Client: An aspartate sits among glutamates on a helix of my target, a DUF3969 domain-containing protein from Bacillaceae. How does my nanobody meet it?

The target sequence is MDQLLLNATSKEELEKILLLNVVGLIEGINENSITIEEAEKVLFSPYIMKLVDSMGISKEVLEVIHLGTELEDVESLIPEKLPESLIEIKEKSINLLEKRKEHKFQDKVIKKY

The starting nanobody is QWQLVESGGGLVQAGGSLRLSCTASGFALSDYSTGWYRQTAGNEREWVAFIMSAGTIYYADSVKGRFTISRDNAKNTVYLQMNSLKPEDTAVYYCAASSSLRGFSSWGQGTPVTVSS

Folding the sequences together gives this model.
Amino acid sequence: MDQLLLNATSKEELEKILLLNVVGLIEGINENSITIEEAEKVLFSPYIMKLVDSMGISKEVLEVIHLGTELEDVESLIPEKLPESLIEIKEKSINLLEKRKEHKFQDKVIKKY
Amino acid sequence: QWQLVESGGGLVQAGGSLRLSCTASGFALSDYSTGWYRQTAGNEREWVAFIMSAGTIYYADSVKGRFTISRDNAKNTVYLQMNSLKPEDTAVYYCAASSSLRGFSSWGQGTPVTVSS
């Protein structure tokens, strides 16, 4: 089977791709369409944090991913705060996307690998 | 080798204050969600306050506005400042650190707090 690549041509494009994925994962968790464990495999892991940090991603975007990596702990330790945590991550992500509104994608993001 | 050590418990009159401390050895608290549970006789432990690895703070409704959690990363210590104490705050207070992604959790021995009327 062929693989798909999410391609970013700049740091700003990469950050927007990451933030869009955060929002999608948060909504998926909020609607019980995916689990927190699945979201960890997609984005919310120490592996991804190290990877994107090495690519020079802003501290603000890295922080949002870090908050995502803590969702499993919120669910297990203080589950009644999970909705509040999901809202916080989504709002921070939307605010960071708004700051990047003028950095348009130059071309198709999804490519054959 | 991994330890959490609580201190600062004791006897205090209602309306008074106490500050609990929890110091970790063997691991960095900043990498974990850290906080406090309490347990009264005959009941399950209930969470009180947590500070997450990224710095987000949560309080149980019963203590919100009266208790303050903070973390000093240089001292590897989390604190619980307990103000306006009530008799119903009487419990053994336990420090806990957890990370599901790292598969780690640890508990302190507990420090008793008694609030007299």
């Amino acid at each position: 089977m062929d693989q798909l690549l999410l391609n970013a041509t700049s740091k700003e494009e990469l950050e927007k791709i990451l933030l869009l994925n955060v929002v999608g994962l948060i909504e998926g968790i909020n609607e019980n369409s995916i689990t927190i464990e699945e979201a960890e495999k997609v984005l919310f892991s120490p592996y991804i944090m190290k990877l994107v940090d090495s690519m020079g991603i802003s501290k603000e975007v890295l922080e949002v991913i870090h908050l995502g990596t803590e969702l499993e702990d919120v669910e297990s330790l203080i589950p009644e705060k999970l909705p509040e945590s999901l809202i916080e991550i989504k709002e921070k992500s939307i605010n960071l996307l708004e700051k990047r509104k003028e950095h348009k994608f130059q071309d198709k993001v999804i490519k054959k690998y | 080798q991994w330890q959490l050590v609580e201190s600062g418990g004791g006897l205090v009159q209602a309306g008074g204050s106490l500050r609990l401390s929890c110091t970790a050895s063997g691991f960095a608290l900043s990498d974990y969600s850290t906080g406090w549970y309490r347990q009264t006789a005959g009941n399950e432990r209930e969470w009180v306050a947590f500070i997450m690895s990224a710095g987000t703070i949560y309080y149980a409704d019963s203590v919100k506005g009266r208790f303050t959690i903070s973390r000093d990363n240089a001292k590897n210590t989390v604190y619980l400042q307990m103000n306006s104490l009530k008799p119903e705050d009487t419990a053994v207070y336990y420090c806990a650190a957890s990370s599901s992604l790292r598969g780690f959790s640890s508990w302190g021995q507990g420090t008793p707090v008694t609030v007299s009327s």

Consultant: That is target D73, numbering each chain sequentially rather than by an antibody scheme. The binder's CDR3 meets D73 and E72, CDR2 covers target E70, and framework W47 lies against target I78. All the structures and binding effects we discuss are computed, not measured.

Client: Binder L101, in CDR3, rests against target E40, P46 and T69. What does L101H do?

Consultant: Predicted affinity increases, making this the running best. Histidine keeps those neighbours and hydrogen-bonds to the T69 backbone, while binder Y37 gains a bond to the backbone of target L77. A ring probably suits this partly polar spot better than leucine.

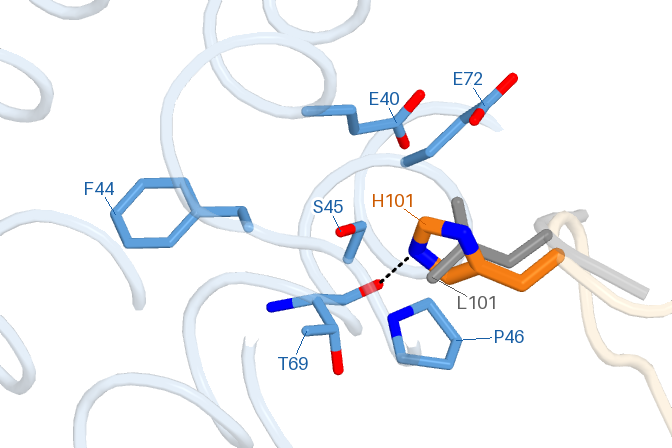
L101H, with the old side chain gray, the new one orange, and target residues including E40, P46 and T69 blue. Here and below, any dashes link polar atoms that lie close in one sampled model; a bond that most other predictions lack is treated as absent in the text.

Client: In CDR2, Y58 lies on target I78 and K81, and Y59 grazes K81. What about Y58A+Y59N?

Consultant: The variant is far inferior by the score, and no reliable binding arrangement emerges. Losing the ring at 58 is a plausible cause, but the two replacements cannot be separated.

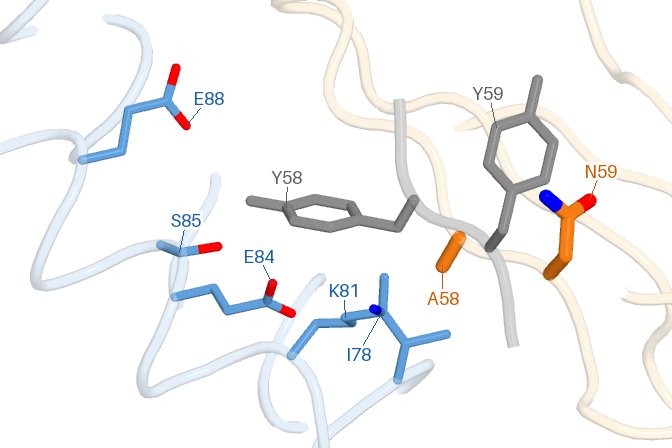
Y58A+Y59N, with target I78, K81 and E84.

Client: And Y58F alone, at that same contact with target I78 and K81?

Consultant: It comes out level in the prediction, so tyrosine stays. Phenylalanine touches both residues too, suggesting that the ring matters more than its hydroxyl.

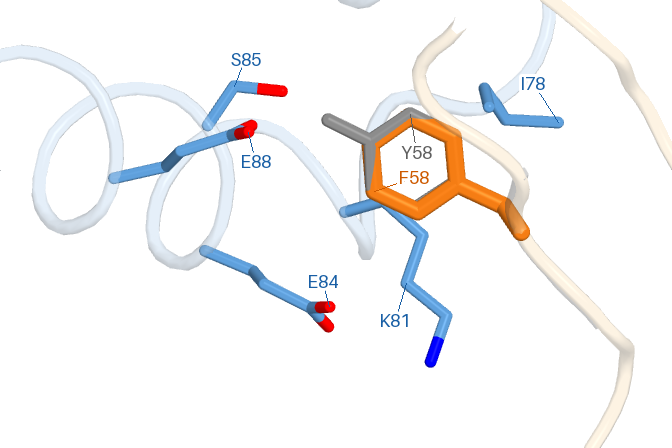
Y58F beside target I78, K81 and S85.

Client: Binder T56 skims target L67 and E88, while S98 touches target L77. How does T56N+S98A fare?

Consultant: Predicted affinity is essentially unchanged, and neither is kept. N56 hydrogen-bonds to E88 and A98 still meets L77. The new bond may merely replace one with water.

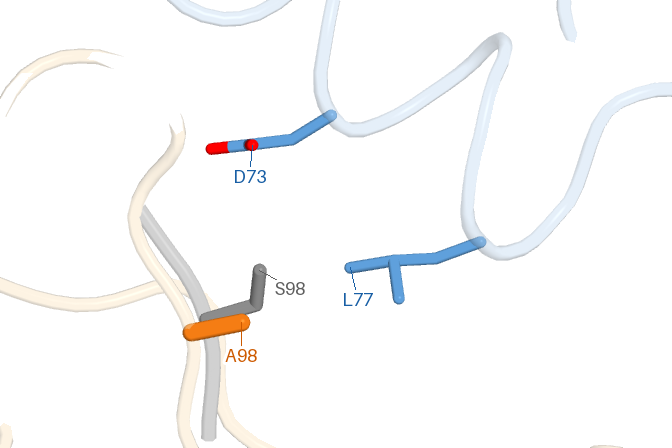
S98A beside target D73 and L77.

Client: In the running best, CDR2's M52 leans on target E70. What happens with M52R?

Consultant: It underperforms in silico. Arginine forms a salt bridge with E70, hydrogen-bonds to target S85 and the L67 backbone, and touches V74. Those contacts don't explain the loss; perhaps partly burying the charge costs more than they repay.

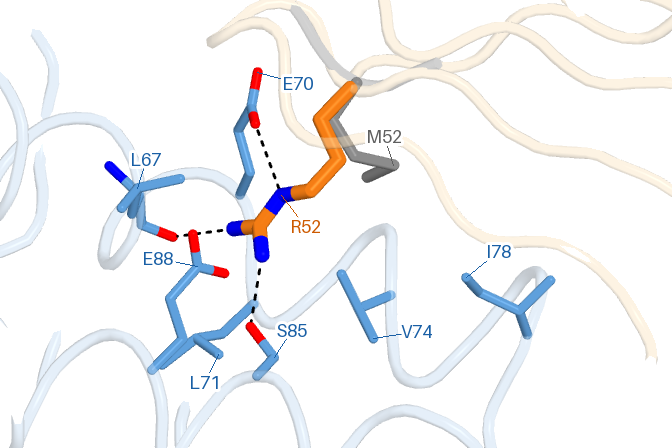
M52R among target L67, E70, V74 and S85.

Client: What if M52H puts histidine at that contact with target E70?

Consultant: It comes out far behind in the prediction, with no dependable model of the complex. Taken with arginine, this suggests that the position tolerates polar side chains poorly.

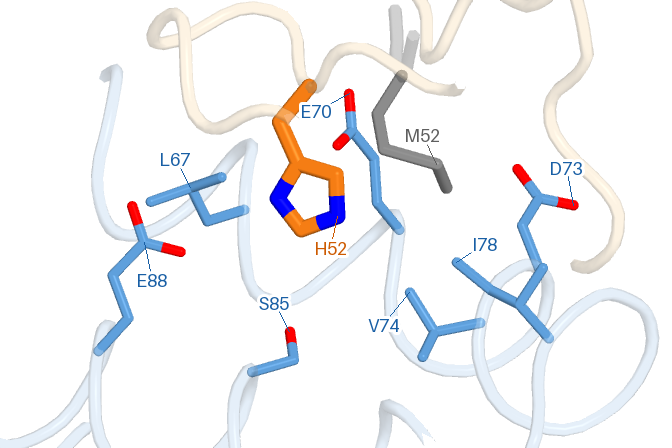
M52H, with target E70, D73 and V74.

Client: S33, in CDR1, only brushes target E70, D73 and L77, and binder S98 rests on L77. What about S33T+S98G?

Consultant: Predicted affinity decreases. T33 hydrogen-bonds to D73, but G98 loses L77 and hardly reaches D73. Glycine may loosen CDR3, or threonine's branch may fit awkwardly.

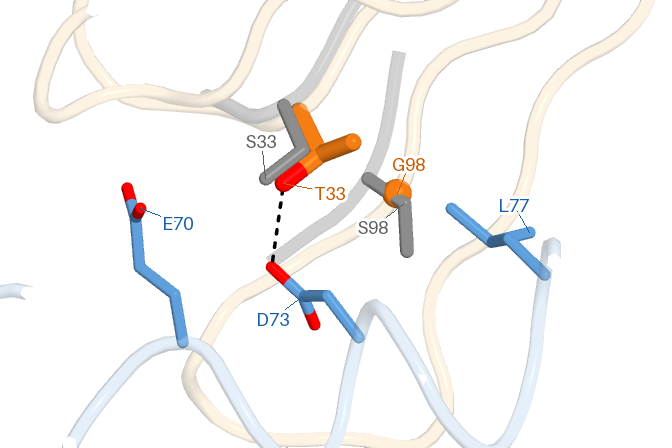
S33T+S98G near target E70, D73 and L77.

Client: S33Y+S100A changes that lightly engaged serine along with binder S100, which touches target E72 and bonds to D73 through backbone and side chain. The result?

Consultant: It underperforms badly in silico and yields no trustworthy pose. Tyrosine may be too bulky, and alanine removes a bonding hydroxyl; either could be responsible.

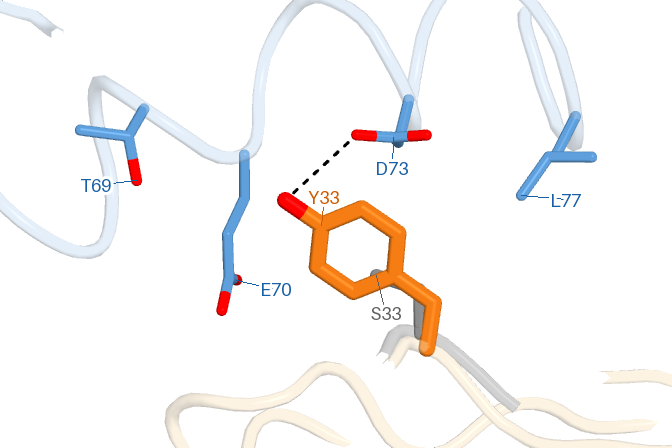
S33Y, with target E70, D73 and L77.

Client: Binder M52 still leans on target E70. How does M52F compare?

Consultant: It is superior by the score and becomes the running best. The ring spans target E70, D73, V74 and I78, although binder Y37 loses its hydrogen bond. A rigid, nonpolar face likely suits the valine and isoleucine.

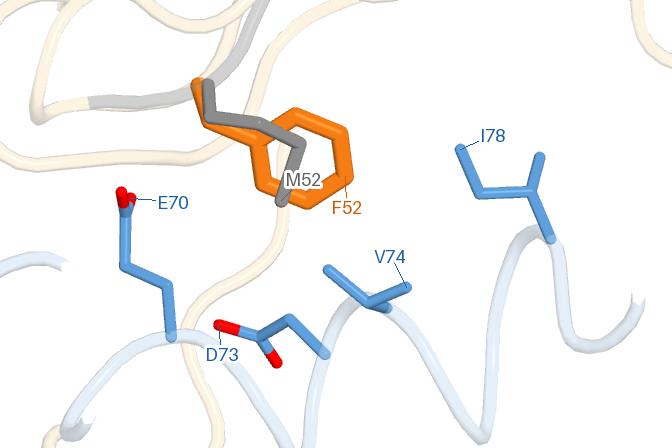
M52F with target E70, D73, V74 and I78.

Client: Binder A54 touches target H66 and L67, with a backbone bond to E70, and binder S98 meets target L77. What does A54S+S98Y give?

Consultant: The pair comes out ahead in the prediction, and both carry forward. S54 gives up L67 but adds a side-chain bond to E70. Y98 lies across target D73, S76 and L77, hydrogen-bonding to E72 and S76. Binder S33 now bonds to D73, and Y37 regains its bond. Extra donors plausibly suit this acidic helix, though neither replacement can take sole credit.

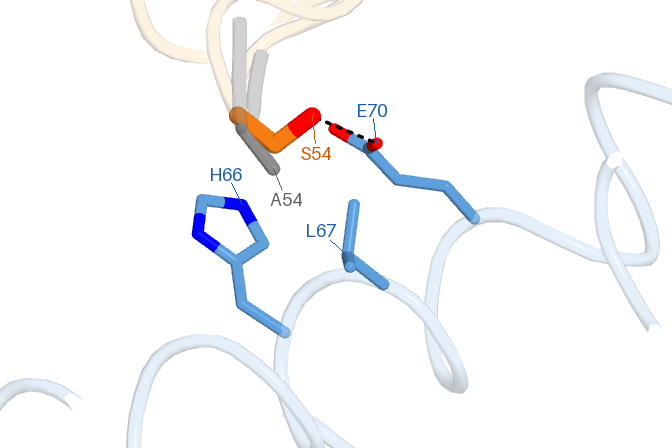
A54S beside target H66, L67 and E70.

Client: S53P+Y98R swaps that tyrosine, bonded to target E72 and S76, and binder S53, bonded to target H66 and, through its backbone, E70. How does it do?

Consultant: It outperforms the running best in silico and takes its place. P53 trades its bonds for packing against E70. R98 forms salt bridges with E72 and D73 while keeping S76 and L77, and binder S100 shifts its side-chain bonding to target E40. Charge pairing may help, as may proline stiffening CDR2.

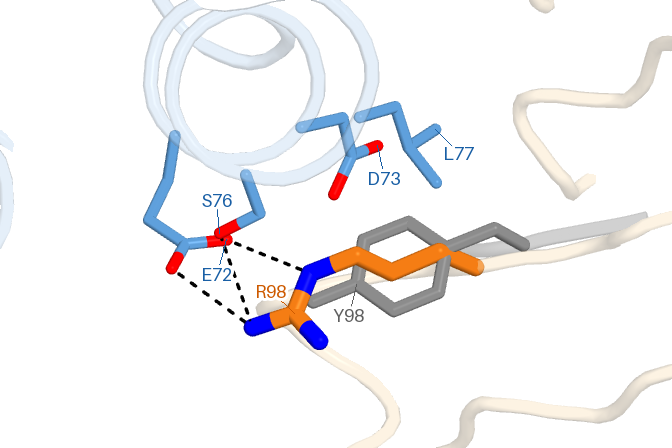
Y98R with target E72, D73, S76 and L77.

Client: Binder S54 touches target H66 and bonds to E70. Binder H101 lies against target E40, S45 and P46 and bonds to T69. What about S54A+H101R?

Consultant: That variant is inferior by the score. R101 gains a salt bridge with E40 and keeps the T69 bond, but loses histidine's packing, while A54 lacks the hydroxyl bond to E70. The added charge apparently cannot cover those losses.

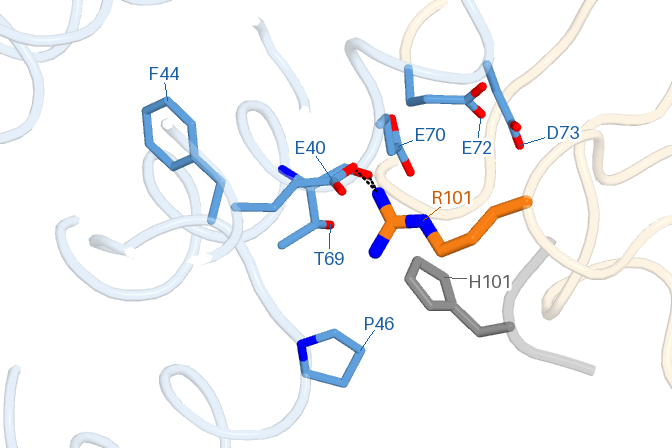
H101R, with the old binder laid onto the new pose, near target E40, T69, E72 and D73.

Client: Binder S33 sits against target D73 and hydrogen-bonds to it. And S33R?

Consultant: Predicted affinity decreases sharply. A salt bridge with D73 forms, but binder Y37 loses target L77 and binder P53 loses target E70. The long side chain probably pushes neighbouring contacts apart.

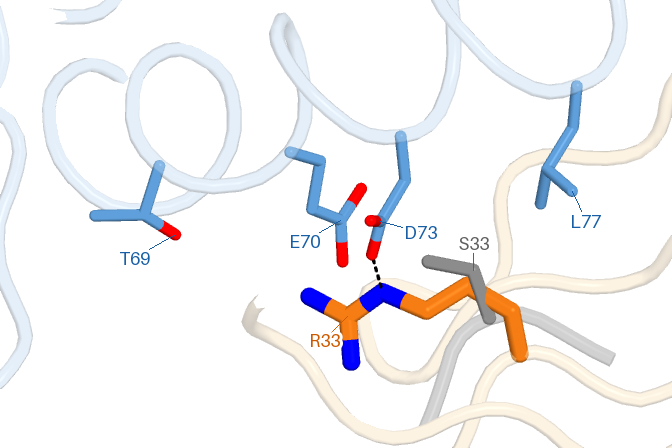
S33R near target E70, D73 and L77.

Client: What of S54G+H101L, at the serine bonded to target E70 and the histidine bonded to target T69?

Consultant: It falls far behind in the prediction. G54 retains only its backbone bond to E70, and L101 touches just target P46 and T69, without the hydrogen bond. Thinner contact at both sites likely contributes.

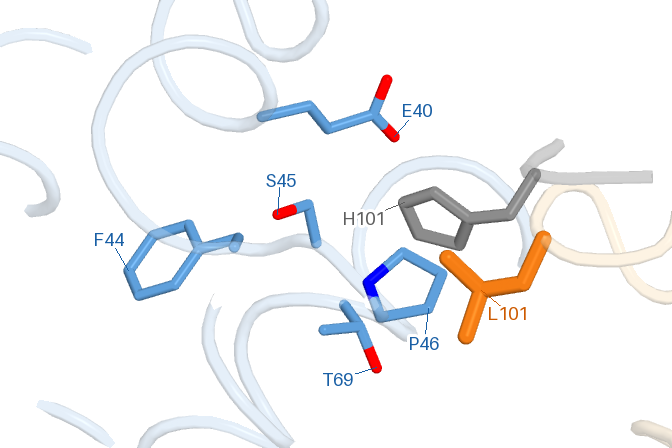
H101L beside target E40, P46 and T69.

Client: Binder R98 pairs with target E72 and D73, and H101 covers target E40, S45, P46 and T69. How does R98K+H101F compare?

Consultant: It is about equal by the score, so the running best stands. Lysine keeps both salt bridges but loses target S76; phenylalanine keeps the packing without the T69 bond. Positive charge at 98 and a ring at 101 may be the essentials, unless opposite effects cancel.

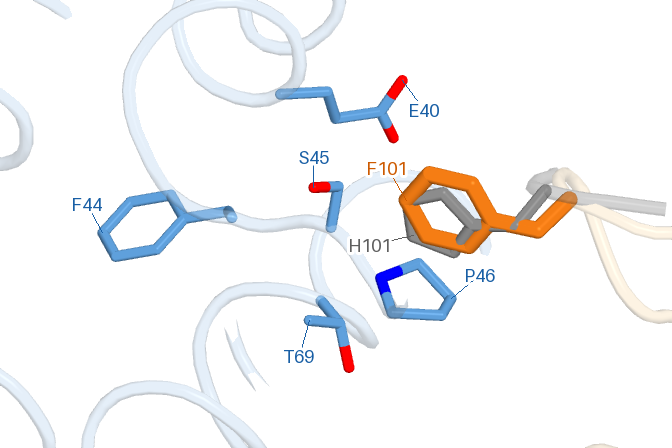
H101F beside target E40, S45, P46 and T69.

Client: Binder P53 rests against target E70. What does P53L do?

Consultant: It underperforms by a wide margin in silico. Leucine makes a backbone bond to E70 but loses the packing. The turn may need a compact residue, as both serine and proline are.

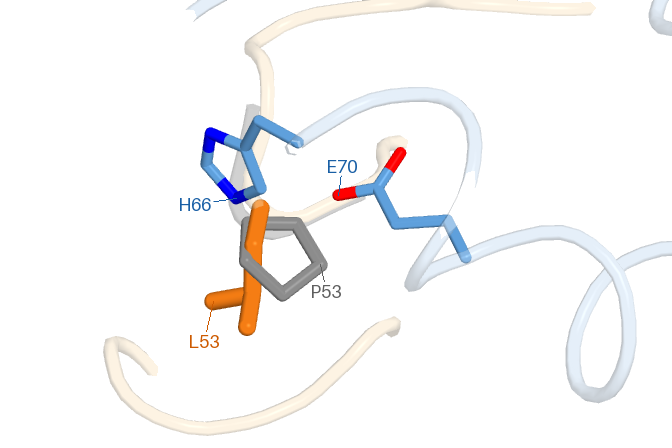
P53L beside target H66 and E70.

Client: Binder S54 meets target H66 and E70, while S100 touches target E72 and bonds to E40 and D73. What about S54Q+S100H?

Consultant: Predicted affinity decreases. Q54 adds a bond to H66 and touches target L67, and H100 keeps serine's contacts, yet binder S33 loses D73. The larger side chains may shift how the binder sits.

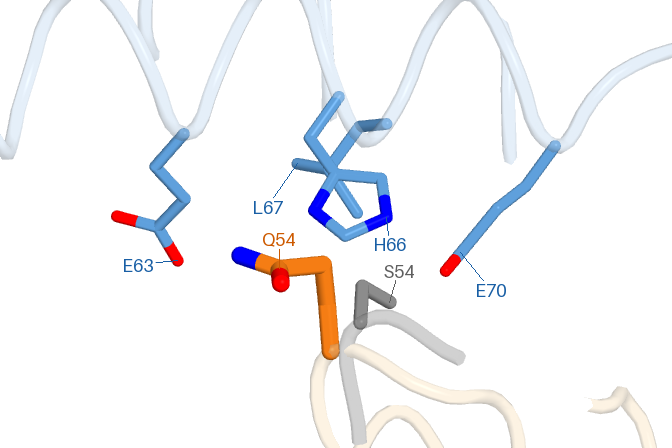
S54Q with target E63, H66, L67 and E70.

Client: Binder S33 bonds to target D73, and F52 spans target E70, D73, V74 and I78. How does S33G+F52Y fare?

Consultant: It is markedly inferior by the score. Y52 keeps the same neighbours, but G33 makes no lasting contact, and binder Y37, F50 and P53 each lose some packing. The missing serine, a poorly accommodated tyrosine hydroxyl, or both could explain it.

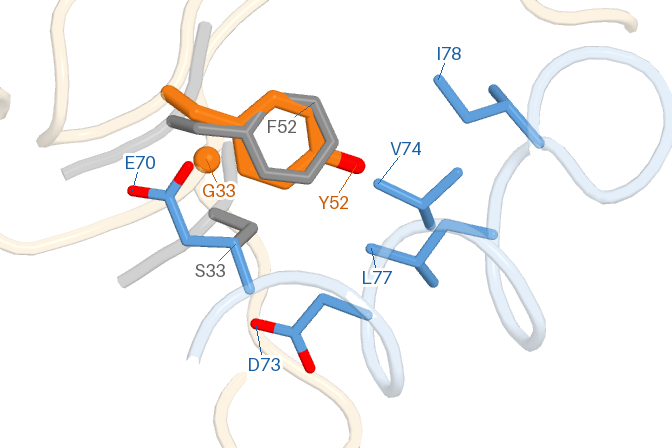
S33G+F52Y with target E70, D73, V74 and I78.

Client: Which design is best overall?

Consultant: The one carrying M52F+S53P+A54S+S98R+L101H. It comes out far ahead of the start in the prediction, with a confidently modelled interface.

Its sequence is QWQLVESGGGLVQAGGSLRLSCTASGFALSDYSTGWYRQTAGNEREWVAFIFPSGTIYYADSVKGRFTISRDNAKNTVYLQMNSLKPEDTAVYYCAARSSHRGFSSWGQGTPVTVSS

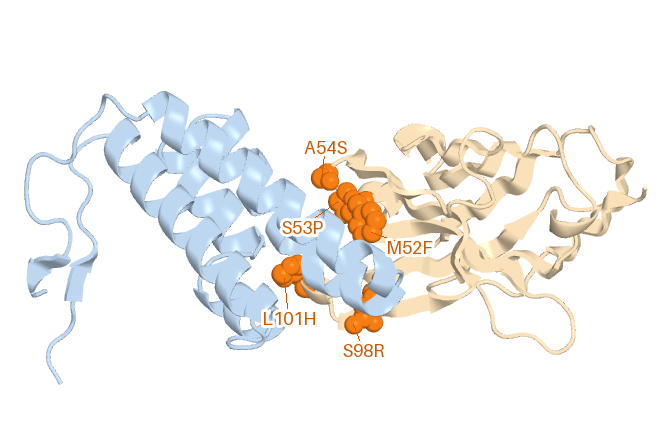
The final complex, with the target pale blue, the binder pale orange and side chains that differ from the start as orange spheres.

Client: So what does this target want from a binder?

Consultant: The predictions favor aromatic cover for the target's V74, L77 and I78, supplied by phenylalanine at binder position 52 and a ring at 58, alongside Y37, W47 and F50. For the acidic residues, they favor arginine or lysine at 98, facing target E72 and D73, and small hydrogen-bonding serines at 33, 54 and 100. They also prefer compact proline at 53 and a ring at 101 against target P46 and T69. Several of these preferences rest on paired replacements and are less certain.

They disfavor arginine or histidine at 52, bulk at 33 or 53, and the variants that put glycine at contact positions or strip the rings from 58 and 59. Acidic as the site is, a new salt bridge is no guarantee: positive charge seems to improve predicted binding only where it fits the surrounding packing.